Q: What is the target?

A: Cytochrome c oxidase assembly factor 6 homolog from the clam Mercenaria mercenaria. The site is mostly helical, mixing charged and hydrophobic side chains.

Q: The target sequence is: MQKSEEAQVSTMSAPPNKQERQKCYVARDAHFKCLEEHNDDIYKCTATLAEFEKNCPKMWVKHFERTRERLLLDKLRQQGRAASNS

The starting nanobody is: QVQLVESGGGLVQAGGSLRLSCAASGATGGILQMTWFRQAPGKEREFVAAVTISLGRTTYLPSVKGRFTISRDNAKNTVYLQMSSLKPEDTAVYYCGGSERSSTITVSRYDYWGQGTQVTVSS

The two are predicted to dock like this:
């Protein structure tokens, strides 16, 4: 019986499947690209933030943001070292 | 535990300036972003300005952009809000918030709050 609708309720209580993960990654990448293009001005990226939060588990959103902060800081440090070696 | 303490509020004439401070103490290592919000009587708490702790990137409410400047002093674990060209509409209690999220202006995404400091702008 189409308790597949009940099965879809269970996907809300279970880890994301492959399609849900792909939607999350697409939304994440779109949001981080928006931030990059607008110098992290959050007000220019509220629509992509909404999609990011809608399509990704809450703990994944926190993880991706912390990872992005680390990667941006590492990139800045590498640029500083490259400039000093030139 | 994280404690946030705001200071620097007061009464000022329109066109004047104030500098708010938010001193953070305790286990602050999880905080990615520090933010000022404000709340006028009978209104919801409104985002004003944010700064990321690691890279110092800033975001401003459009109506204060160009008039307010958020900054940080990581050695003192303190965030500042320099307010200039103040208007009566800026009258509010200003709250410092800390979030383990970045890229957010939404009150519910903030994990830590100070007690607030009153800013009153008279015409």
């Amino acid at each position: 019986m189409q308790k597949s609708e009940e099965a879809q309720v269970s996907t809300m209580s279970a880890p994301p499947n492959k399609q849900e993960r792909q939607k999350c990654y697409v939304a994440r990448d779109a949001h981080f690209k928006c931030l990059e293009e607008h110098n992290d001005d959050i007000y220019k990226c509220t629509a992509t933030l909404a999609e990011f939060e809608k399509n990704c588990p809450k703990m994944w959103v926190k993880h991706f943001e912390r990872t992005r902060e680390r990667l941006l800081l590492d990139k800045l440090r590498q640029q500083g070292r490259a400039a000093s070696n030139s | 535990q994280v404690q946030l303490v705001e200071s620097g509020g007061g009464l000022v004439q329109a066109g004047g300036s104030l500098r708010l401070s938010c001193a953070a103490s305790g286990a602050t290592g999880g905080i990615l972003q520090m933010t000022w919000f404000r709340q006028a009587p009978g209104k919801e708490r409104e985002f004003v300005a944010a700064v990321t702790i690691s890279l110092g990137r800033t975001t401003y409410l459009p109506s204060v952009k160009g008039r307010f400047t958020i900054s940080r002093d990581n050695a003192k674990n303190t965030v500042y809000l320099q307010m200039s060209s103040l208007k009566p509409e800026d009258t509010a209690v200003y709250y410092c918030g800390g979030s383990e999220r970045s890229s957010t202006i939404t009150v519910s995404r903030y994990d830590y709050w100070g007690q607030g400091t009153q800013v009153t702008v008279s015409s």

How should I read the results?

A: Nothing is measured in a lab; structures and outcomes alike are computed. Numbering is sequential along each chain, not an antibody scheme. Swapped residues are always the binder's, and their contact partners the target's. Each mutant is compared with the template, the best design so far.

Q: Take L32Y in CDR1, S54I in CDR2 and S103T in CDR3. Leu32 rests on target Arg66, while both serines only graze the target. How does this mutant rank?

A: Above the start in predicted binding, so it becomes the template. Tyr32 keeps Arg66, Ile54 reaches Leu73, and Thr103 meets Leu35 and hydrogen-bonds to His31 and Glu65. The larger side chains probably fit more snugly, though none can be credited alone.

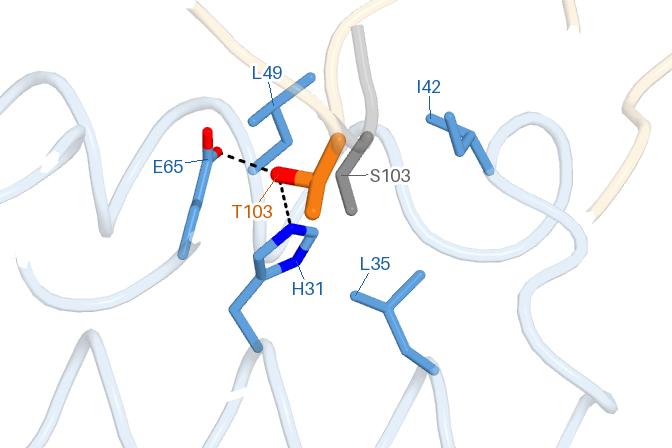
S103T beside target His31, Leu35 and Glu65, with the old side chain gray, the new orange and target residues blue. These views use one predicted model apiece and draw its polar contacts as dashes; some don't hold up in repeat predictions, and the text doesn't count them.

Q: Next, T59A in CDR2, with T103D and R109K in CDR3. Thr59 touches target Ile42 and Tyr43, Thr103 bonds to His31 and Glu65, and Arg109 pairs with Glu53. Does binding shift?

A: Not appreciably in the prediction, so the template stays. Those polar contacts fade, but Asp103 lies against Leu35 and Ile42, and binder Thr52 gains a hydrogen bond to Glu69, perhaps compensating.

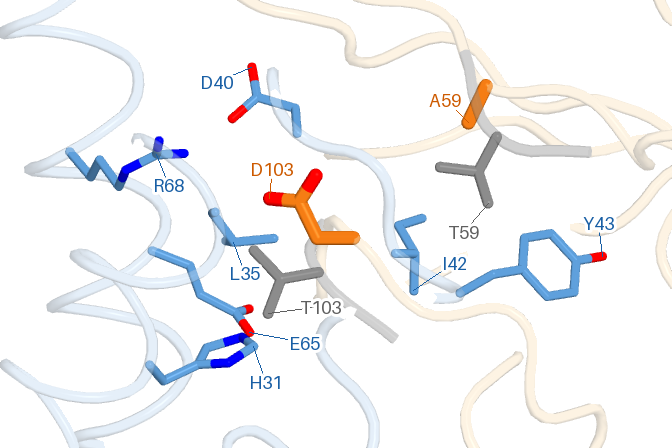
T103D and T59A near target Leu35, Ile42 and Tyr43.

Q: Consider T52G, I54V and R101Y. Thr52 grazes target Glu69, Ile54 touches Leu73, and Arg101 forms salt bridges with Glu53 and Glu65. Beneficial, detrimental or neutral?

A: Detrimental, as modelled. Tyr101 meets Val61 and Lys62 without the bridges, Val54 trades Leu73 for Glu69, and Gly52 makes no lasting contact. Binder Thr103 loosens too, so the cost may be shared.

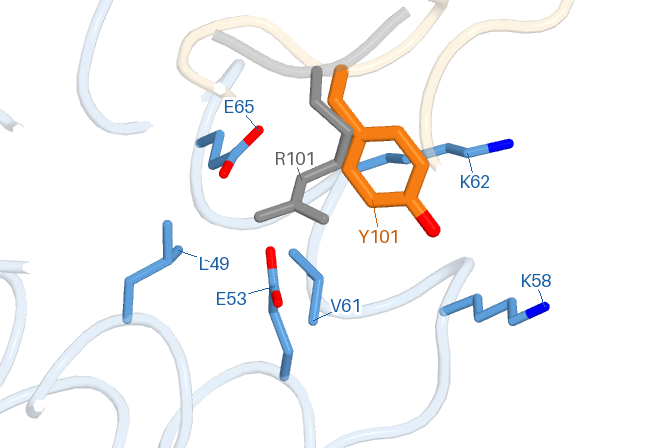
R101Y among target Glu53, Val61, Lys62 and Glu65.

Q: In I54R, R101A and S102T, Ile54 and Arg101 start with those same partners, and Ser102 hydrogen-bonds to target Glu65 and Glu69. Should I prioritize it?

A: No, predicted binding falls. Ala101 touches Lys62 and Glu65, but Arg54 and Thr102 barely reach the target. A charged side chain probably suits Leu73 poorly.

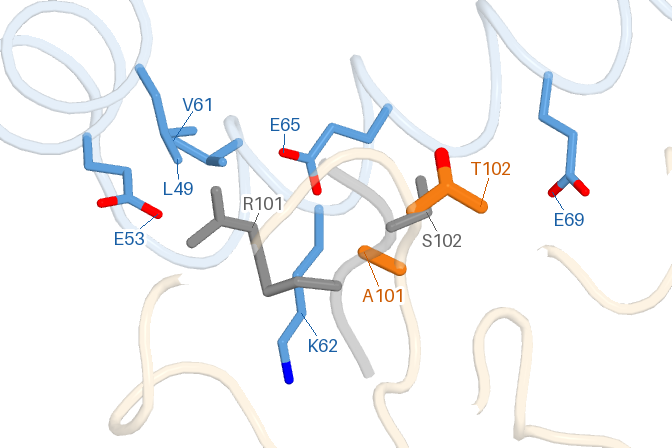
R101A and S102T near target Lys62, Glu65 and Glu69.

Q: What about I54S, S102H and T103F? They replace the contact with target Leu73 and two residues bonded to Glu65. Where does this rank?

A: Far below the template, with no reliable bound arrangement predicted. Two rings might crowd the CDR3 loop, but there are no contacts to confirm that.

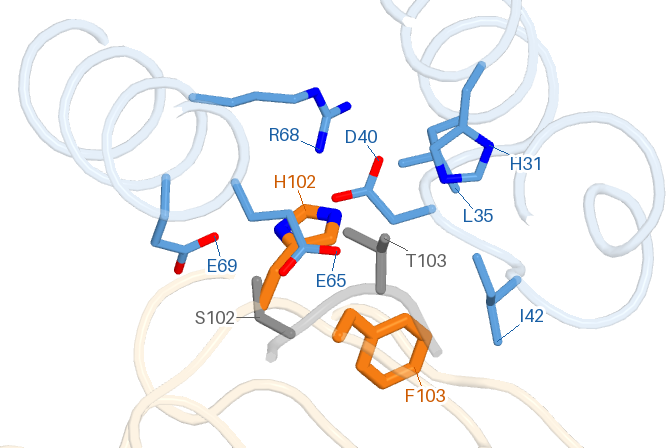
T103F and S102H with target Leu35, Glu65 and Glu69.

Q: Now Y32L, R101I and R109M. Tyr32 lies on target Arg66, and both arginines pair with Glu53. How does binding move?

A: Sharply downward in the prediction. Leu32 keeps Arg66, Ile101 touches Val61, Lys62 and Glu65, and Met109 touches Glu53 and Lys58. Losing both positive charges, along with neighboring CDR3 hydrogen bonds, may outweigh that packing.

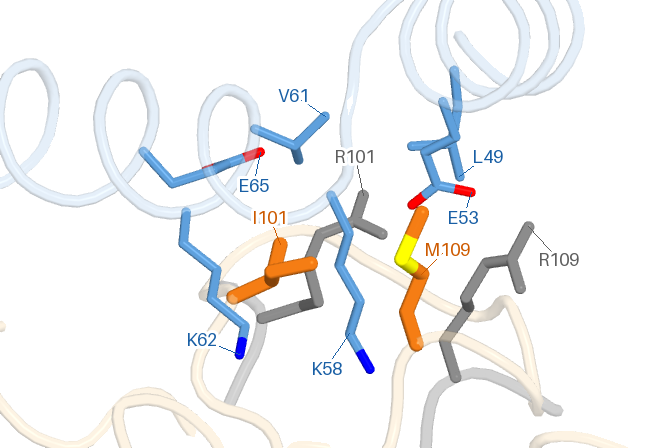
R101I and R109M near target Glu53, Lys58 and Val61.

Q: Take G30M, T59D and R101Q. Gly30 in CDR1 skims target Arg66, Thr59 bonds to Ile42's backbone, and Arg101 bridges two glutamates. Which label fits?

A: Strongly detrimental, as computed. No dependable complex emerges, so contacts cannot explain the drop.

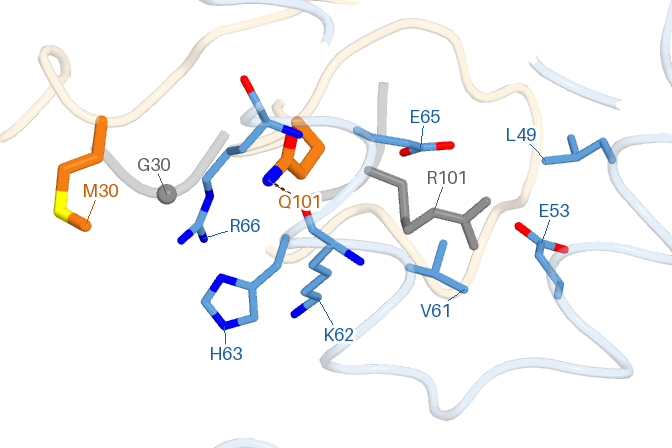
R101Q and G30M with target Glu53, Glu65 and Arg66.

Q: I54S, R101A and T103S shrink residues touching target Leu73, Glu53 and Leu35, respectively. Is this worth making?

A: No, expected binding drops steeply. Ser54 still touches Leu73 and Ala101 meets Lys62, but Ser103 barely engages, and binder Ser102 loses its backbone bond to Glu65. CDR3 probably sits too loosely.

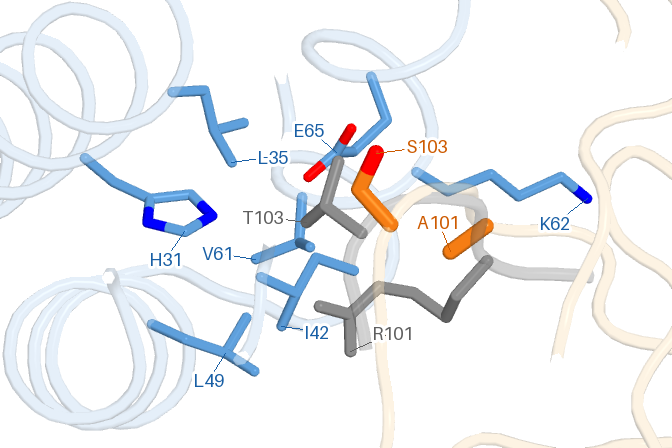
T103S and R101A near target His31, Leu35 and Glu65.

Q: Next, Y32L, Q33L, R101A and S102T. Tyr32 contacts target Arg66, Gln33 brushes Ile42, and Arg101 and Ser102 both engage Glu65. How does it place?

A: Below the template in predicted binding. Leu32 retains Arg66, Leu33 finds no stable partner, Ala101 grazes Glu65, and Thr102 rests on Glu69. The weakened hold on Glu65 is a plausible cause.

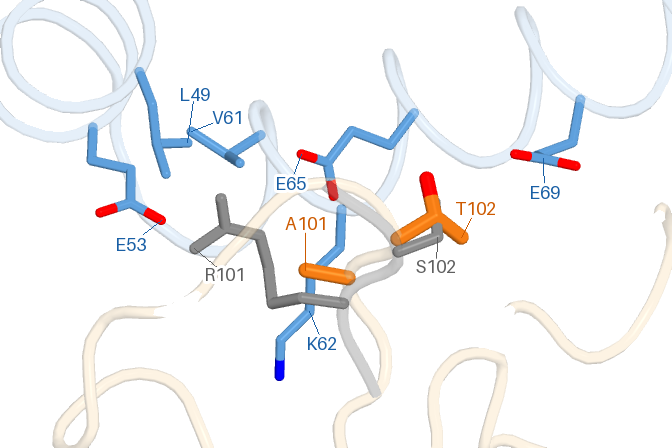
R101A and S102T beside target Glu53, Glu65 and Glu69.

Q: And T52S, R101G and S102T? Thr52 skims target Glu69, Arg101 bridges Glu53 and Glu65, and Ser102 bonds to Glu65 and Glu69. Any shift?

A: Predicted binding shifts upward, making this the template. Gly101 hardly touches the target and binder Thr59 lets go, but Ser52 hydrogen-bonds to Glu69, Thr102 keeps the backbone bond to Glu65, and Ile54 adds Glu69 and Arg70. Arg101 is therefore dispensable here; glycine's flexibility may let its neighbors settle.

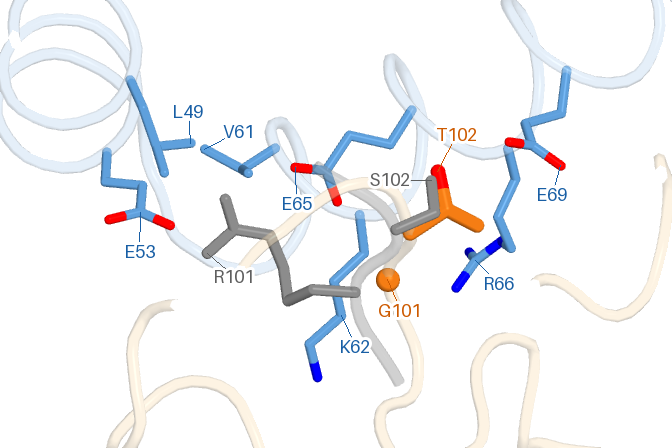
R101G and S102T near target Lys62, Glu65 and Glu69.

Q: Consider Y32G, I54Q, L55I and R57D. Tyr32 touches target Arg66, Ile54 and Leu55 share Leu73, and CDR2's Arg57 pairs with Asp40. Helpful, harmful or neutral?

A: Very harmful, as modelled. Gly32 loses Arg66, Gln54 keeps only Glu69, and Ile55 retains its packing but loses a backbone bond to Glu69. Asp57 faces Asp40, likely turning attraction into repulsion.

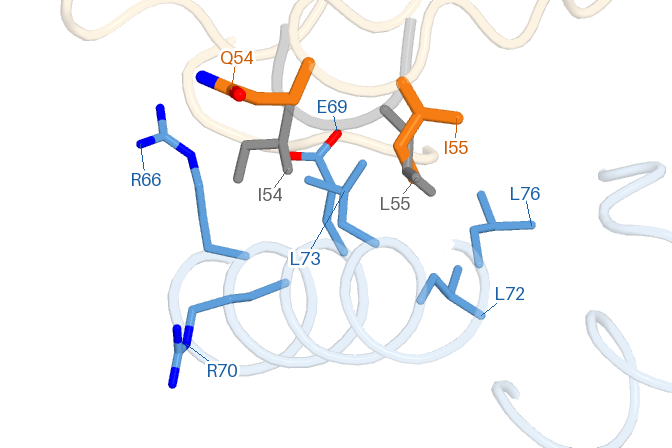
L55I and I54Q near target Glu69, Leu72 and Leu73.

Q: Take Y32L, I54S, T102A and R109M. The old residues touch, in order, target Arg66, Leu73, Glu69 and Glu53. Should this get priority?

A: No, computed binding declines. Leu32 keeps Arg66 and Ala102 its backbone bond to Glu65, while Met109 trades salt bridges for Lys58, Val61 and Lys62. Ser54 barely reaches Leu73, so lost packing may contribute.

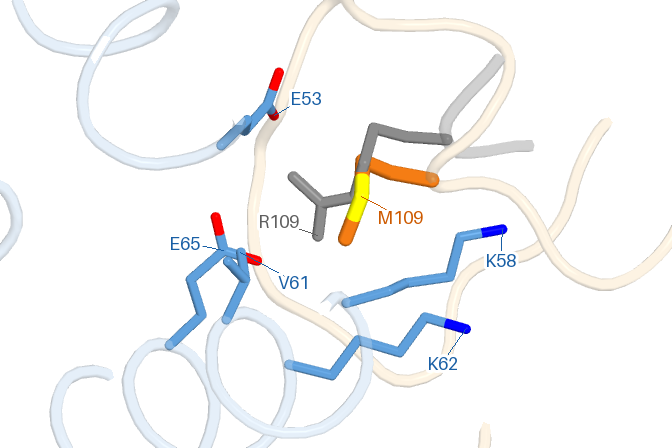
R109M among target Glu53, Lys58, Val61 and Lys62.

Q: Now S52Y, G101A and I105E. Ser52 bonds to target Glu69, Gly101 skims Lys62 and Glu65, and CDR3's Ile105 nestles against Ile42 and Tyr43. How does it rank?

A: Far below the template, with no trustworthy complex predicted. Charge against a hydrophobic patch, or bulk at position 52, could be responsible, but both are conjecture.

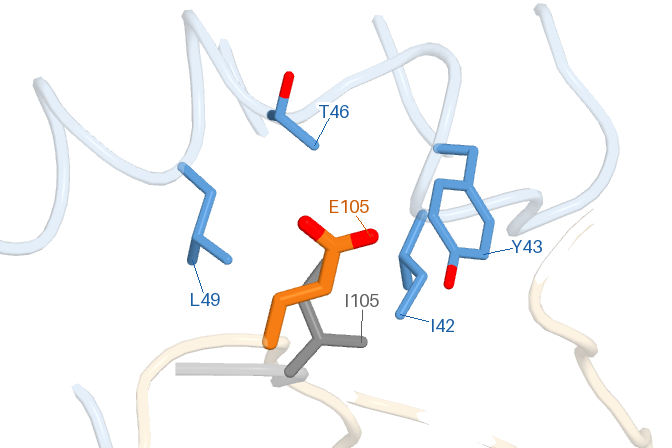
I105E with target Ile42, Tyr43, Thr46 and Leu49.

Q: What of L55M, R57M and G101S? Leu55 covers target Leu72 and Leu73, Arg57 pairs with Asp40, and Gly101 makes little contact. Does binding change?

A: It is predicted to fall a long way. Met55 preserves the contacts and Ser101 stays peripheral, but Met57 touches Asp40 without a salt bridge. That loss, and binder Thr102's lost backbone bond to Glu65, may explain it.

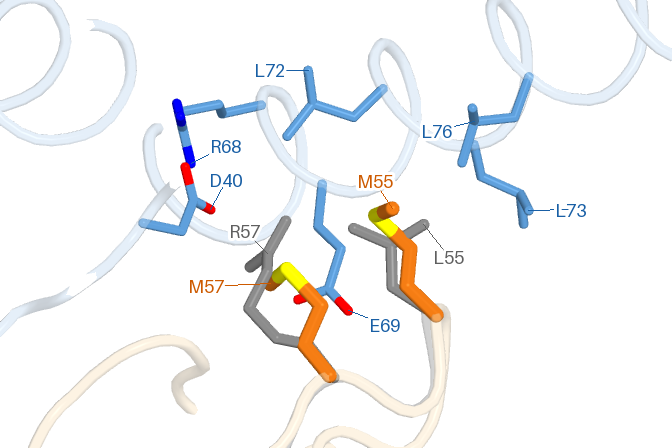
L55M and R57M near target Asp40, Leu72 and Leu73.

Q: Try Y32L, T102A and R109M, leaving Ile54 intact. Tyr32 contacts target Arg66, Thr102 engages Glu65 and Glu69, and Arg109 bridges Glu53 and Glu65. Which label applies?

A: Detrimental in the prediction, so these three are costly even without I54S. Leu32 and Ala102 keep their partners, and Met109 spreads across Glu53, Lys58, Val61 and Lys62. Binder Glu100 releases Lys62 and Arg66, but the contacts single out no culprit.

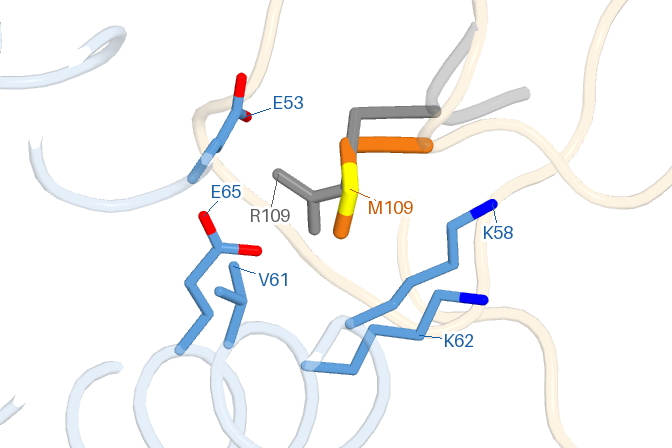
R109M beside target Glu53, Val61 and Glu65.

Q: Consider Q33L, I53V, T103K and R109M. Gln33 and Ile53 lack lasting contacts, Thr103 now touches only target Leu35, and Arg109 bridges Glu53 and Glu65. Should I prioritize it?

A: Yes, predicted binding rises, and it becomes the template. Leu33 and Val53 stay out of contact, while Met109 covers Glu53, Lys58, Val61 and Lys62. Lys103 lies along Leu35 and Ile42, forms a salt bridge with Asp40, and bonds to Glu65 through its backbone. Its long chain and charged tip probably suit this mixed surface, though its effect is not isolated.

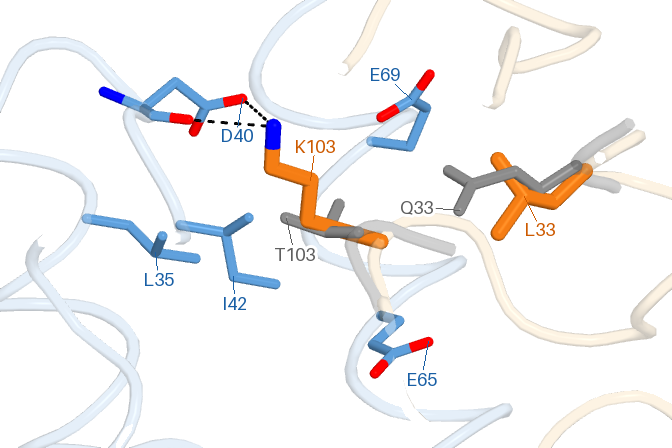
T103K and Q33L with target Leu35, Asp40, Ile42 and Glu65.

Q: Which design is best overall?

A: That one, predicted to bind far better than the start, with a confidently modelled interface. It carries L32Y, Q33L, T52S, I53V, S54I, R101G, S102T, S103K and R109M.

Its sequence is: QVQLVESGGGLVQAGGSLRLSCAASGATGGIYLMTWFRQAPGKEREFVAAVSVILGRTTYLPSVKGRFTISRDNAKNTVYLQMSSLKPEDTAVYYCGGSEGTKTITVSMYDYWGQGTQVTVSS

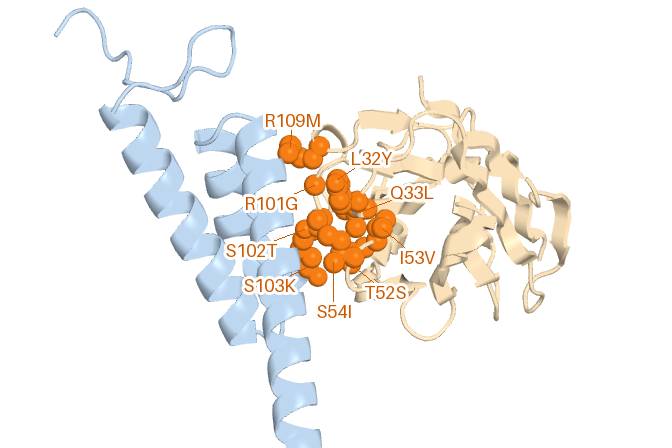
The whole complex, with the target pale blue, the binder pale orange and side chains differing from the start as orange spheres.

Q: What does this target want from a binder?

A: The predictions favor hydrophobic binder residues at 54 and 55 against target Leu72 and Leu73, and Ile105 with framework Phe47 around target Ile42 and Tyr43. They favor positive Arg57 and Lys103 beside target Asp40, small Ser52 bonding to Glu69, and Tyr32 on Arg66. In CDR3, Gly101 accompanies backbone bonds from positions 102 and 103 to target Glu65. Met109 suits the surface around target Val61, but features in a gain in only one combination.

They disfavor mutants with polar residues at 54, no positive charge at 57, glutamate at 105, or rings at 52, 102 and 103. Since swaps always come in groups, each preference remains an inference.